# Reshaping a minibinder against a KOW domain

We begin with a 77-residue minibinder that lays two helices across its target and pairs a short strand with one of the target's own. The target is a KOW domain-containing protein from an unclassified Jujuvirus, or possibly one domain of it. Every structure and outcome here is computed, and none comes from an assay.

Starting binder: SSEKEEEELERALSRFFERIKKAKSPKEKREAVEEFISFLERLEEKEDSPWISWMIRMLSELLERGEVGELEVEEAQ

Target: MTTRVVAVDGFRIGDRVVVVDSMGPAGKHLVGDYGKVCRLFGGRMSFIQVDLTKSATTRTFQPHCLEHVD

Predicted starting complex, target first:
């Protein structure tokens, strides 16, 4: 049985988010896209995967690249 | 192209996360981290990337400190 991560830096599975920054030049085109958090990777370092709507793809971000959509 | 490289990295990240999720021991997590670092090192040989360099450094530190067992994954059902 694995320990589950409920939240990573305030993000939870199913949260609606928007991409506000890129993790390098390759991700620049994703700024402004939005979607739902589908996977959390945590512990000693943090990644958040998002099912992006406009690009129709799943992409991985550091928490600082995302903001909640209210 | 950089689009192809983005896709390769994202596939490798997803495989890495899956291996961490399924790992039943710190040893299995260590193996997953080591394989991902090897992939990142090969990718960095092709292209300088602060993001890739950062991942290599952080993961290598976790290996050295014996802390990869603390890595965890949660995903939608």
């Amino acid at each position: 049985m694995t320990t589950r991560v409920v939240a990573v830096d305030g993000f939870r599975i199913g949260d609606r988010v928007v991409v506000v920054d890129s993790m390098g030049p390759a991700g620049k085109h994703l700024v402004g896209d939005y979607g739902k958090v589908c996977r959390l990777f945590g512990g000693r370092m943090s990644f958040i995967q998002v099912d992006l709507t406009k690009s129709a793809t799943t992409r991985t971000f550091q928490p600082h690249c995302l903001e909640h959509v209210d | 192209s950089s689009e192809k490289e983005e896709e390769e990295l994202e596939r490798a990240l997803s495989r890495f996360f899956e291996r961490i999720k399924k790992a039943k021991s710190p040893k299995e997590k260590r193996e997953a981290v080591e394989e991902f670092i090897s992939f990142l090192e090969r990718l960095e040989e092709k292209e300088d990337s602060p993001w890739i360099s950062w991942m290599i450094r952080m993961l290598s530190e976790l290996l050295e400190r014996g802390e990869v067992g603390e890595l965890e994954v949660e995903e939608a059902q």

On the binder's first helix, Glu10 forms a salt bridge with target Arg59 and hydrogen bonds with target Thr60, while Phe16, Phe17 and Ile20 gather around target Phe41. The third helix covers target Met45 and Phe47. A loop then passes target Arg44, and the binder's tail makes backbone hydrogen bonds to target Gly42, Leu40 and Cys38.

Each mutant is compared with its parent, the best binder so far.

## 1. E67K

E67K leaves predicted affinity about level, and we keep the parent. Binder Glu67 has a salt bridge with target Arg44, whereas lysine puts like charges together. That the reversal is tolerated suggests this bridge contributes little.

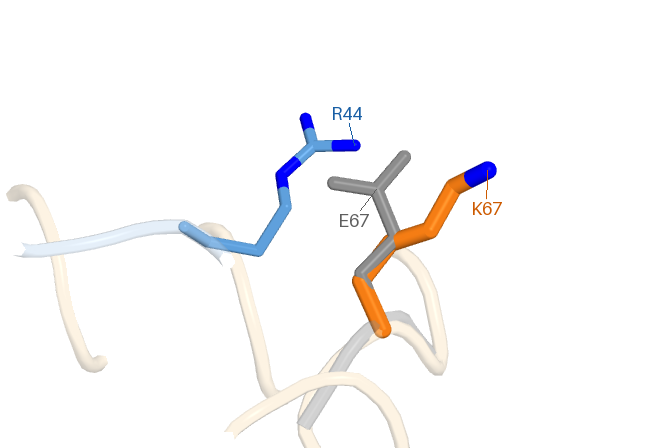
E67K is shown beside target Arg44, with the old side chain gray, the new one orange and the target blue. Each close-up shows one of several predicted models, with close polar atoms joined by dashes; the discussion ignores those that don't recur across predictions.

## 2. F16W, K21Y, E72D

With F16W, K21Y and E72D, predicted affinity falls sharply. In the parent, Phe16 rests on target Phe41, Lys21 has no lasting contact, and Glu72 pairs backbones with target Gly42. The mutant cannot be placed reliably on the target. Tryptophan may crowd the interface, but we cannot single out one edit.

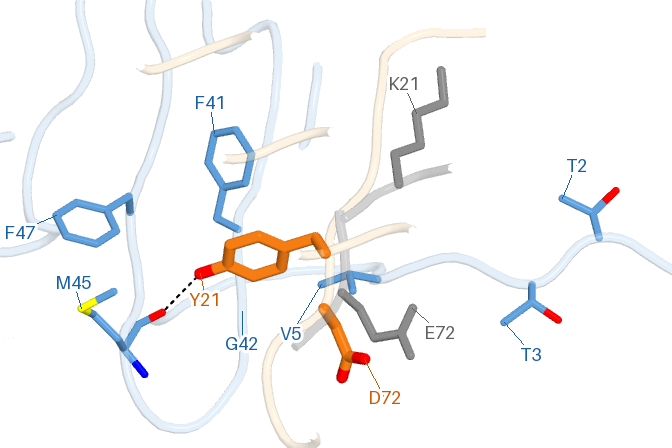
E72D and K21Y appear with target residues including Thr3, Val5, Phe41 and Gly42.

## 3. E70Q

E70Q is roughly equal by the score, so the parent stays. Glutamate and glutamine both lie against target Arg44, and the charge seems dispensable in this design.

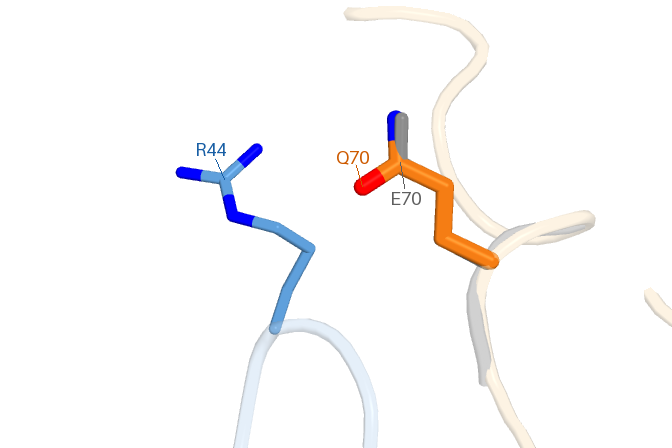
E70Q is shown next to target Arg44.

## 4. E10N, E18I, R65Y

Together, E10N, E18I and R65Y are far inferior by the score. Binder Asn10 still touches target Arg59, but loses the salt bridge and both hydrogen bonds to target Thr60. Binder Ile18 gives up a glancing contact with target Arg39, and R65Y removes a positive charge near target Arg44. Position 10 looks the likeliest cause, though this mutant cannot establish that.

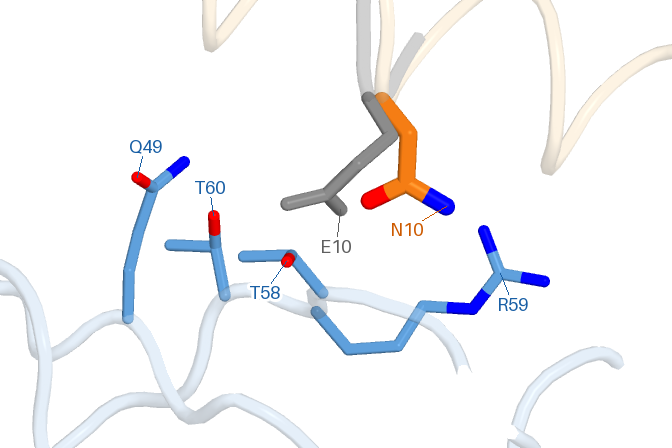
E10N is shown with target Gln49, Thr58, Arg59 and Thr60.

## 5. E10N

On its own, E10N makes predicted affinity fall steeply, leaving no dependable binding pose. This edit is therefore enough for a large loss. Asparagine is neutral and shorter than glutamate, so it presumably can neither balance target Arg59 nor reach target Thr60.

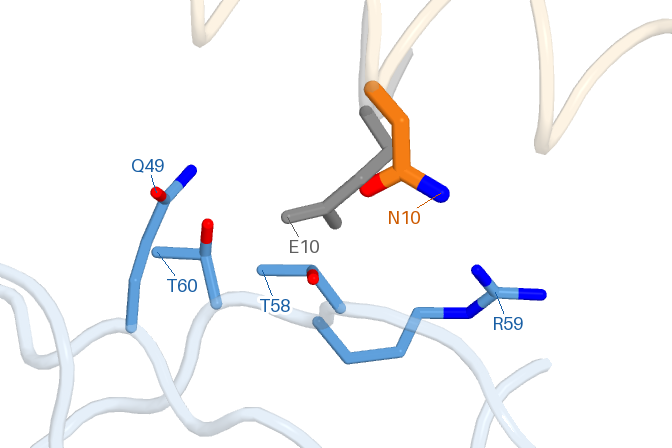
The lone E10N edit appears among target Gln49, Thr58, Arg59 and Thr60.

## 6. E18D

Predicted affinity rises with E18D, and this mutant becomes the parent. Binder Glu18 only grazes target Arg39, while Asp18 forms a salt bridge with it. Notice that the charge is unchanged: the shorter side chain probably just positions it better.

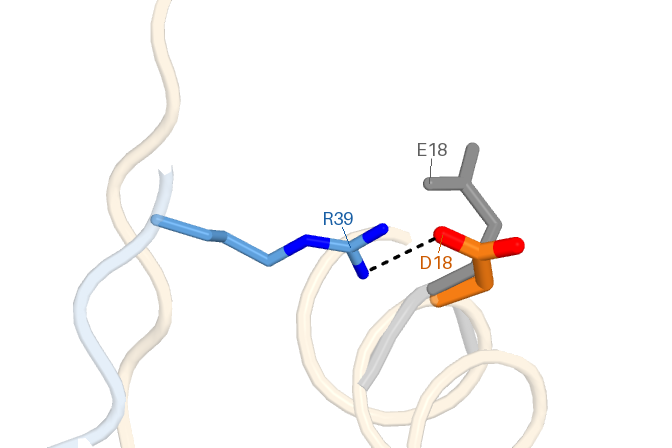
E18D is shown beside target Arg39.

## 7. D48P

D48P makes no real difference to the score and is set aside. Neither side chain keeps contact with the target, and this binder loop apparently accepts proline's restricted backbone.

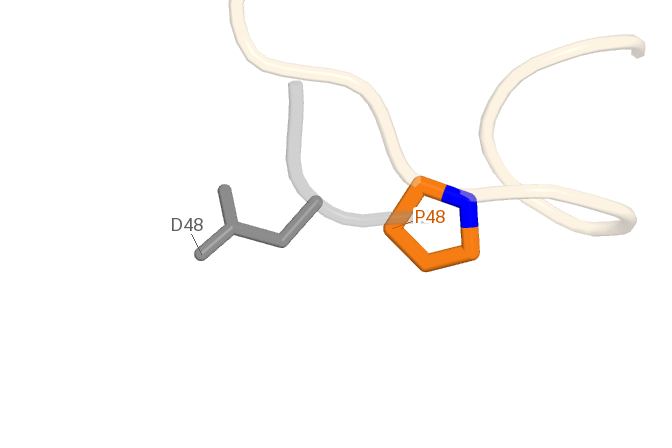
D48P is shown with no target residue near enough to draw.

## 8. L71N

L71N is far inferior by the score. Binder Leu71 sits against target Phe41, and with asparagine the placement of the whole binder becomes uncertain. A polar amide is probably a poor substitute for leucine against that aromatic ring.

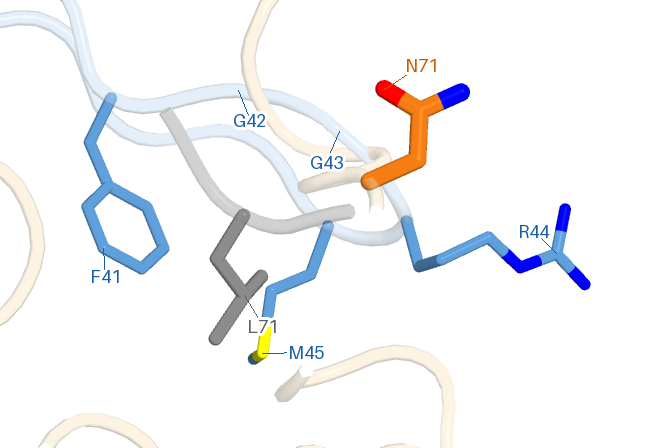
L71N, laid onto the parent's pose, appears with target Phe41 through Met45.

## 9. L9A

With L9A, predicted affinity falls a long way. Neither leucine nor alanine steadily touches the target, so direct contacts do not explain it. Elsewhere, binder Trp51 loses target Gln62 and binder Met58 loses target Met45. Perhaps the leucine helps hold the binder's helices in position.

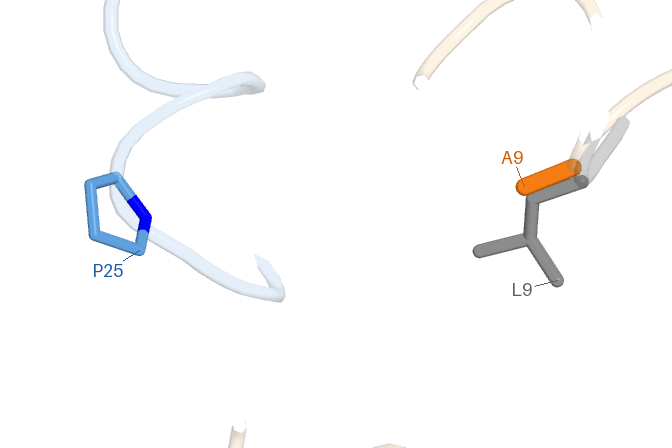
L9A is shown with target Pro25.

## 10. L71K

L71K brings a large fall in predicted affinity. Where the parent has leucine against target Phe41, this mutant has no convincing bound arrangement. Lysine and asparagine thus suggest the same thing: this position needs a nonpolar side chain.

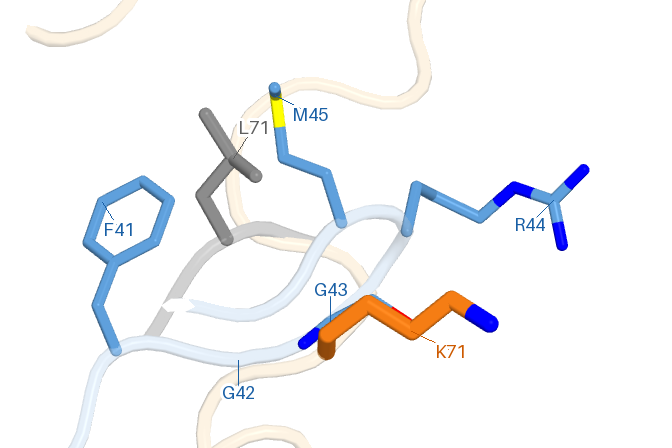
L71K, overlaid on the parent's pose, appears with target Phe41 through Met45.

## 11. E6P, F17W, M55L

The mutant carrying E6P, F17W and M55L is much inferior by the score. Binder Trp17 touches the same target residues as the phenylalanine, Leu55 still meets target Phe47, and Pro6 rests on target Ala26. Binder Ser14 loses its hydrogen bond to target Gln49, but these changes hardly explain the result. Proline may disturb the helix, or tryptophan may fit poorly.

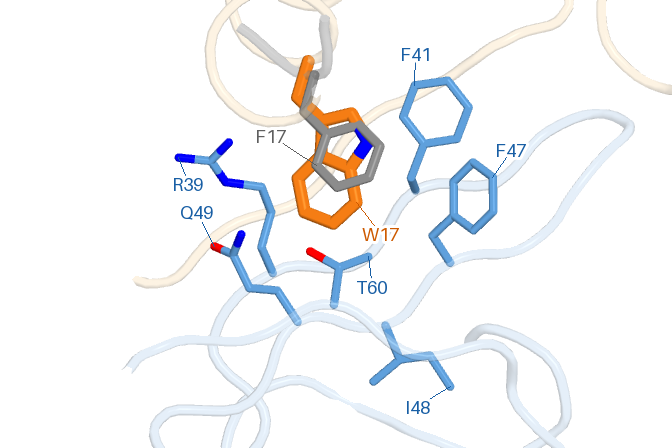
F17W appears with target residues including Arg39, Phe41, Phe47, Gln49 and Thr60.

## 12. E10Q, E70D, L71M

Predicted affinity falls heavily with E10Q, E70D and L71M. Binder Gln10 keeps the hydrogen bond to the backbone of target Thr60, but loses the one to its side chain and the salt bridge with target Arg59. Binder Asp70 loses the bridge that this parent makes to target Arg44, while Met71 stays on target Phe41. The lost charge pairs are plausible causes, though no edit is isolated.

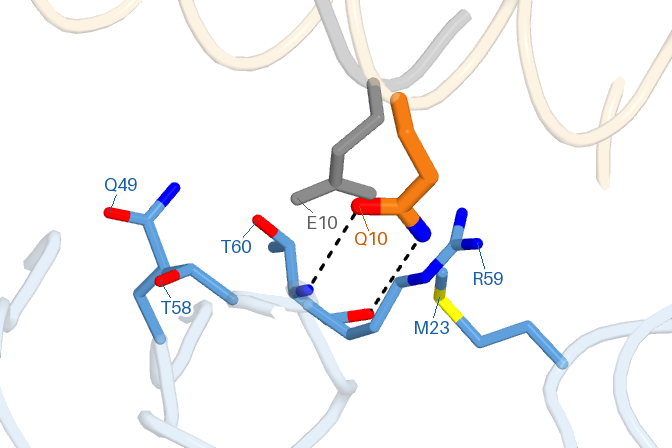
E10Q is shown with target Met23, Gln49, Thr58, Arg59 and Thr60.

## 13. E72Y

E72Y is superior by the score and joins E18D in the parent. The backbone hydrogen bond to target Gly42 remains, and the tyrosine now lies across target Val6, Val8, Gly42 and Gly43. A broad ring suits a patch of valines and glycines, and covering it probably outweighs the contacts lost by binder Ser14 and Val73.

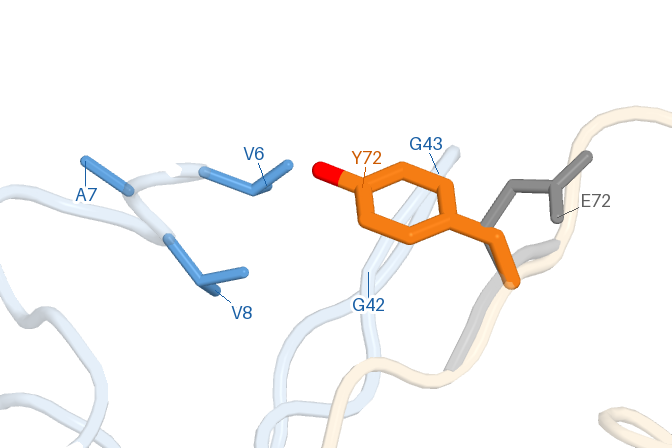
E72Y appears with target Val6, Ala7, Val8, Gly42 and Gly43.

## 14. E3L, D48P, E74V

Predicted affinity holds about steady with E3L, D48P and E74V, and none is carried forward. Binder positions 3 and 48 remain off the interface. Binder Val74 preserves the backbone pairing with target Leu40 and adds a contact with target Ile13, without an evident net benefit.

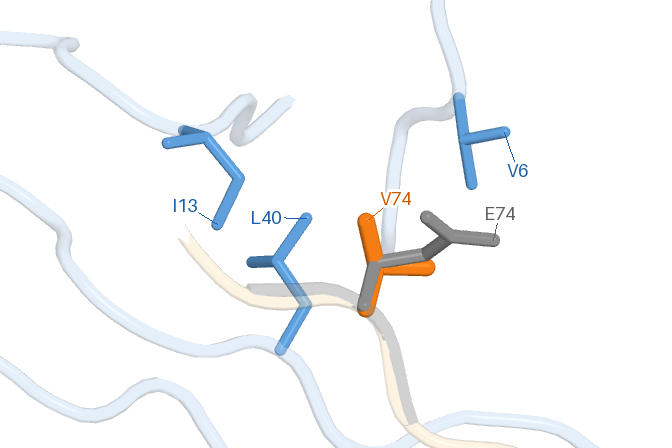
E74V is shown with target Val6, Ile13 and Leu40.

## 15. M55T, E75Q, A76P

With M55T, E75Q and A76P, predicted affinity rises, and all three enter the parent. Binder position 55 shifts from target Phe47 to Met45. Binder Gln75 stays against target Arg39 without the salt bridge, and Pro76, which has no backbone NH, trades a hydrogen bond with target Cys38 for contact with target Ile13. The new nonpolar contacts may help, as may a stiffer tail, but the credit belongs to the set.

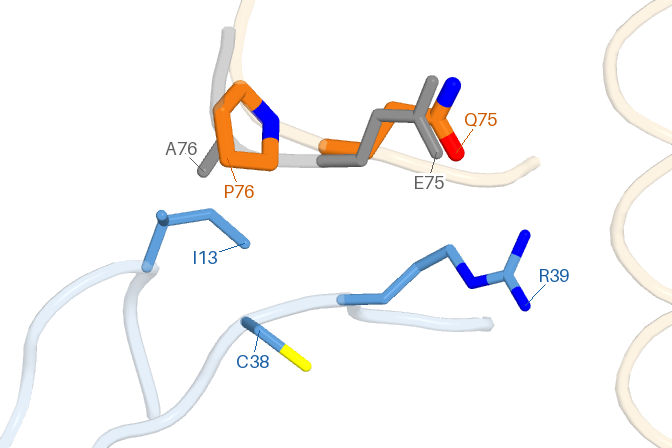
E75Q and A76P appear with target Ile13, Cys38 and Arg39.

## 16. E10Q, L62V, L71I

E10Q, L62V and L71I give a mutant that is inferior by the score, so the parent stands. Binder Val62 and Ile71 retain contact with target Arg44 and Phe41, respectively. Binder Gln10 again loses the bridge to target Arg59 and a hydrogen bond to target Thr60, and the bridges from binder Glu6 and Glu70 also disappear. This fits a need for glutamate at position 10, though the other edits may contribute.

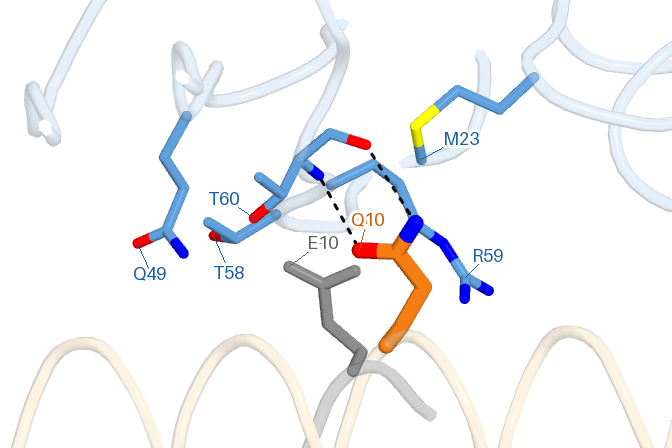
E10Q appears among target Met23, Gln49, Thr58, Arg59 and Thr60.

## What this target wants

The best design carries E18D, M55T, E72Y, E75Q and A76P. It is far superior to the start by the score, and its interface is predicted with confidence.

Final binder: SSEKEEEELERALSRFFDRIKKAKSPKEKREAVEEFISFLERLEEKEDSPWISWTIRMLSELLERGEVGELYVEQPQ

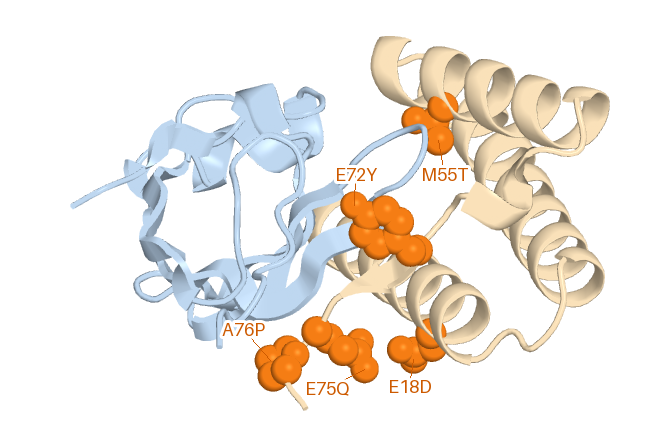
The final complex shows the target in pale blue, the binder in pale orange and the side chains changed from the start as orange spheres.

The predictions favor a nonpolar center, with binder Phe16, Phe17, Ile20 and Leu71 around target Phe41. Beside it they favor well-placed acids: glutamate at binder position 10 for target Arg59 and Thr60, and aspartate at 18 for target Arg39. Individual charges facing target Arg44 seem to matter less.

Along the binder's strand, they favor backbone pairing with target Leu40 and Gly42, plus a tyrosine at binder position 72 over the valine and glycine patch. Binder Thr55, Gln75 and Pro76 are supported as a group.

They argue against asparagine or lysine at binder position 71, against neutral amides at 10, and against trimming binder Leu9 to alanine, even though it makes no steady contact with the target.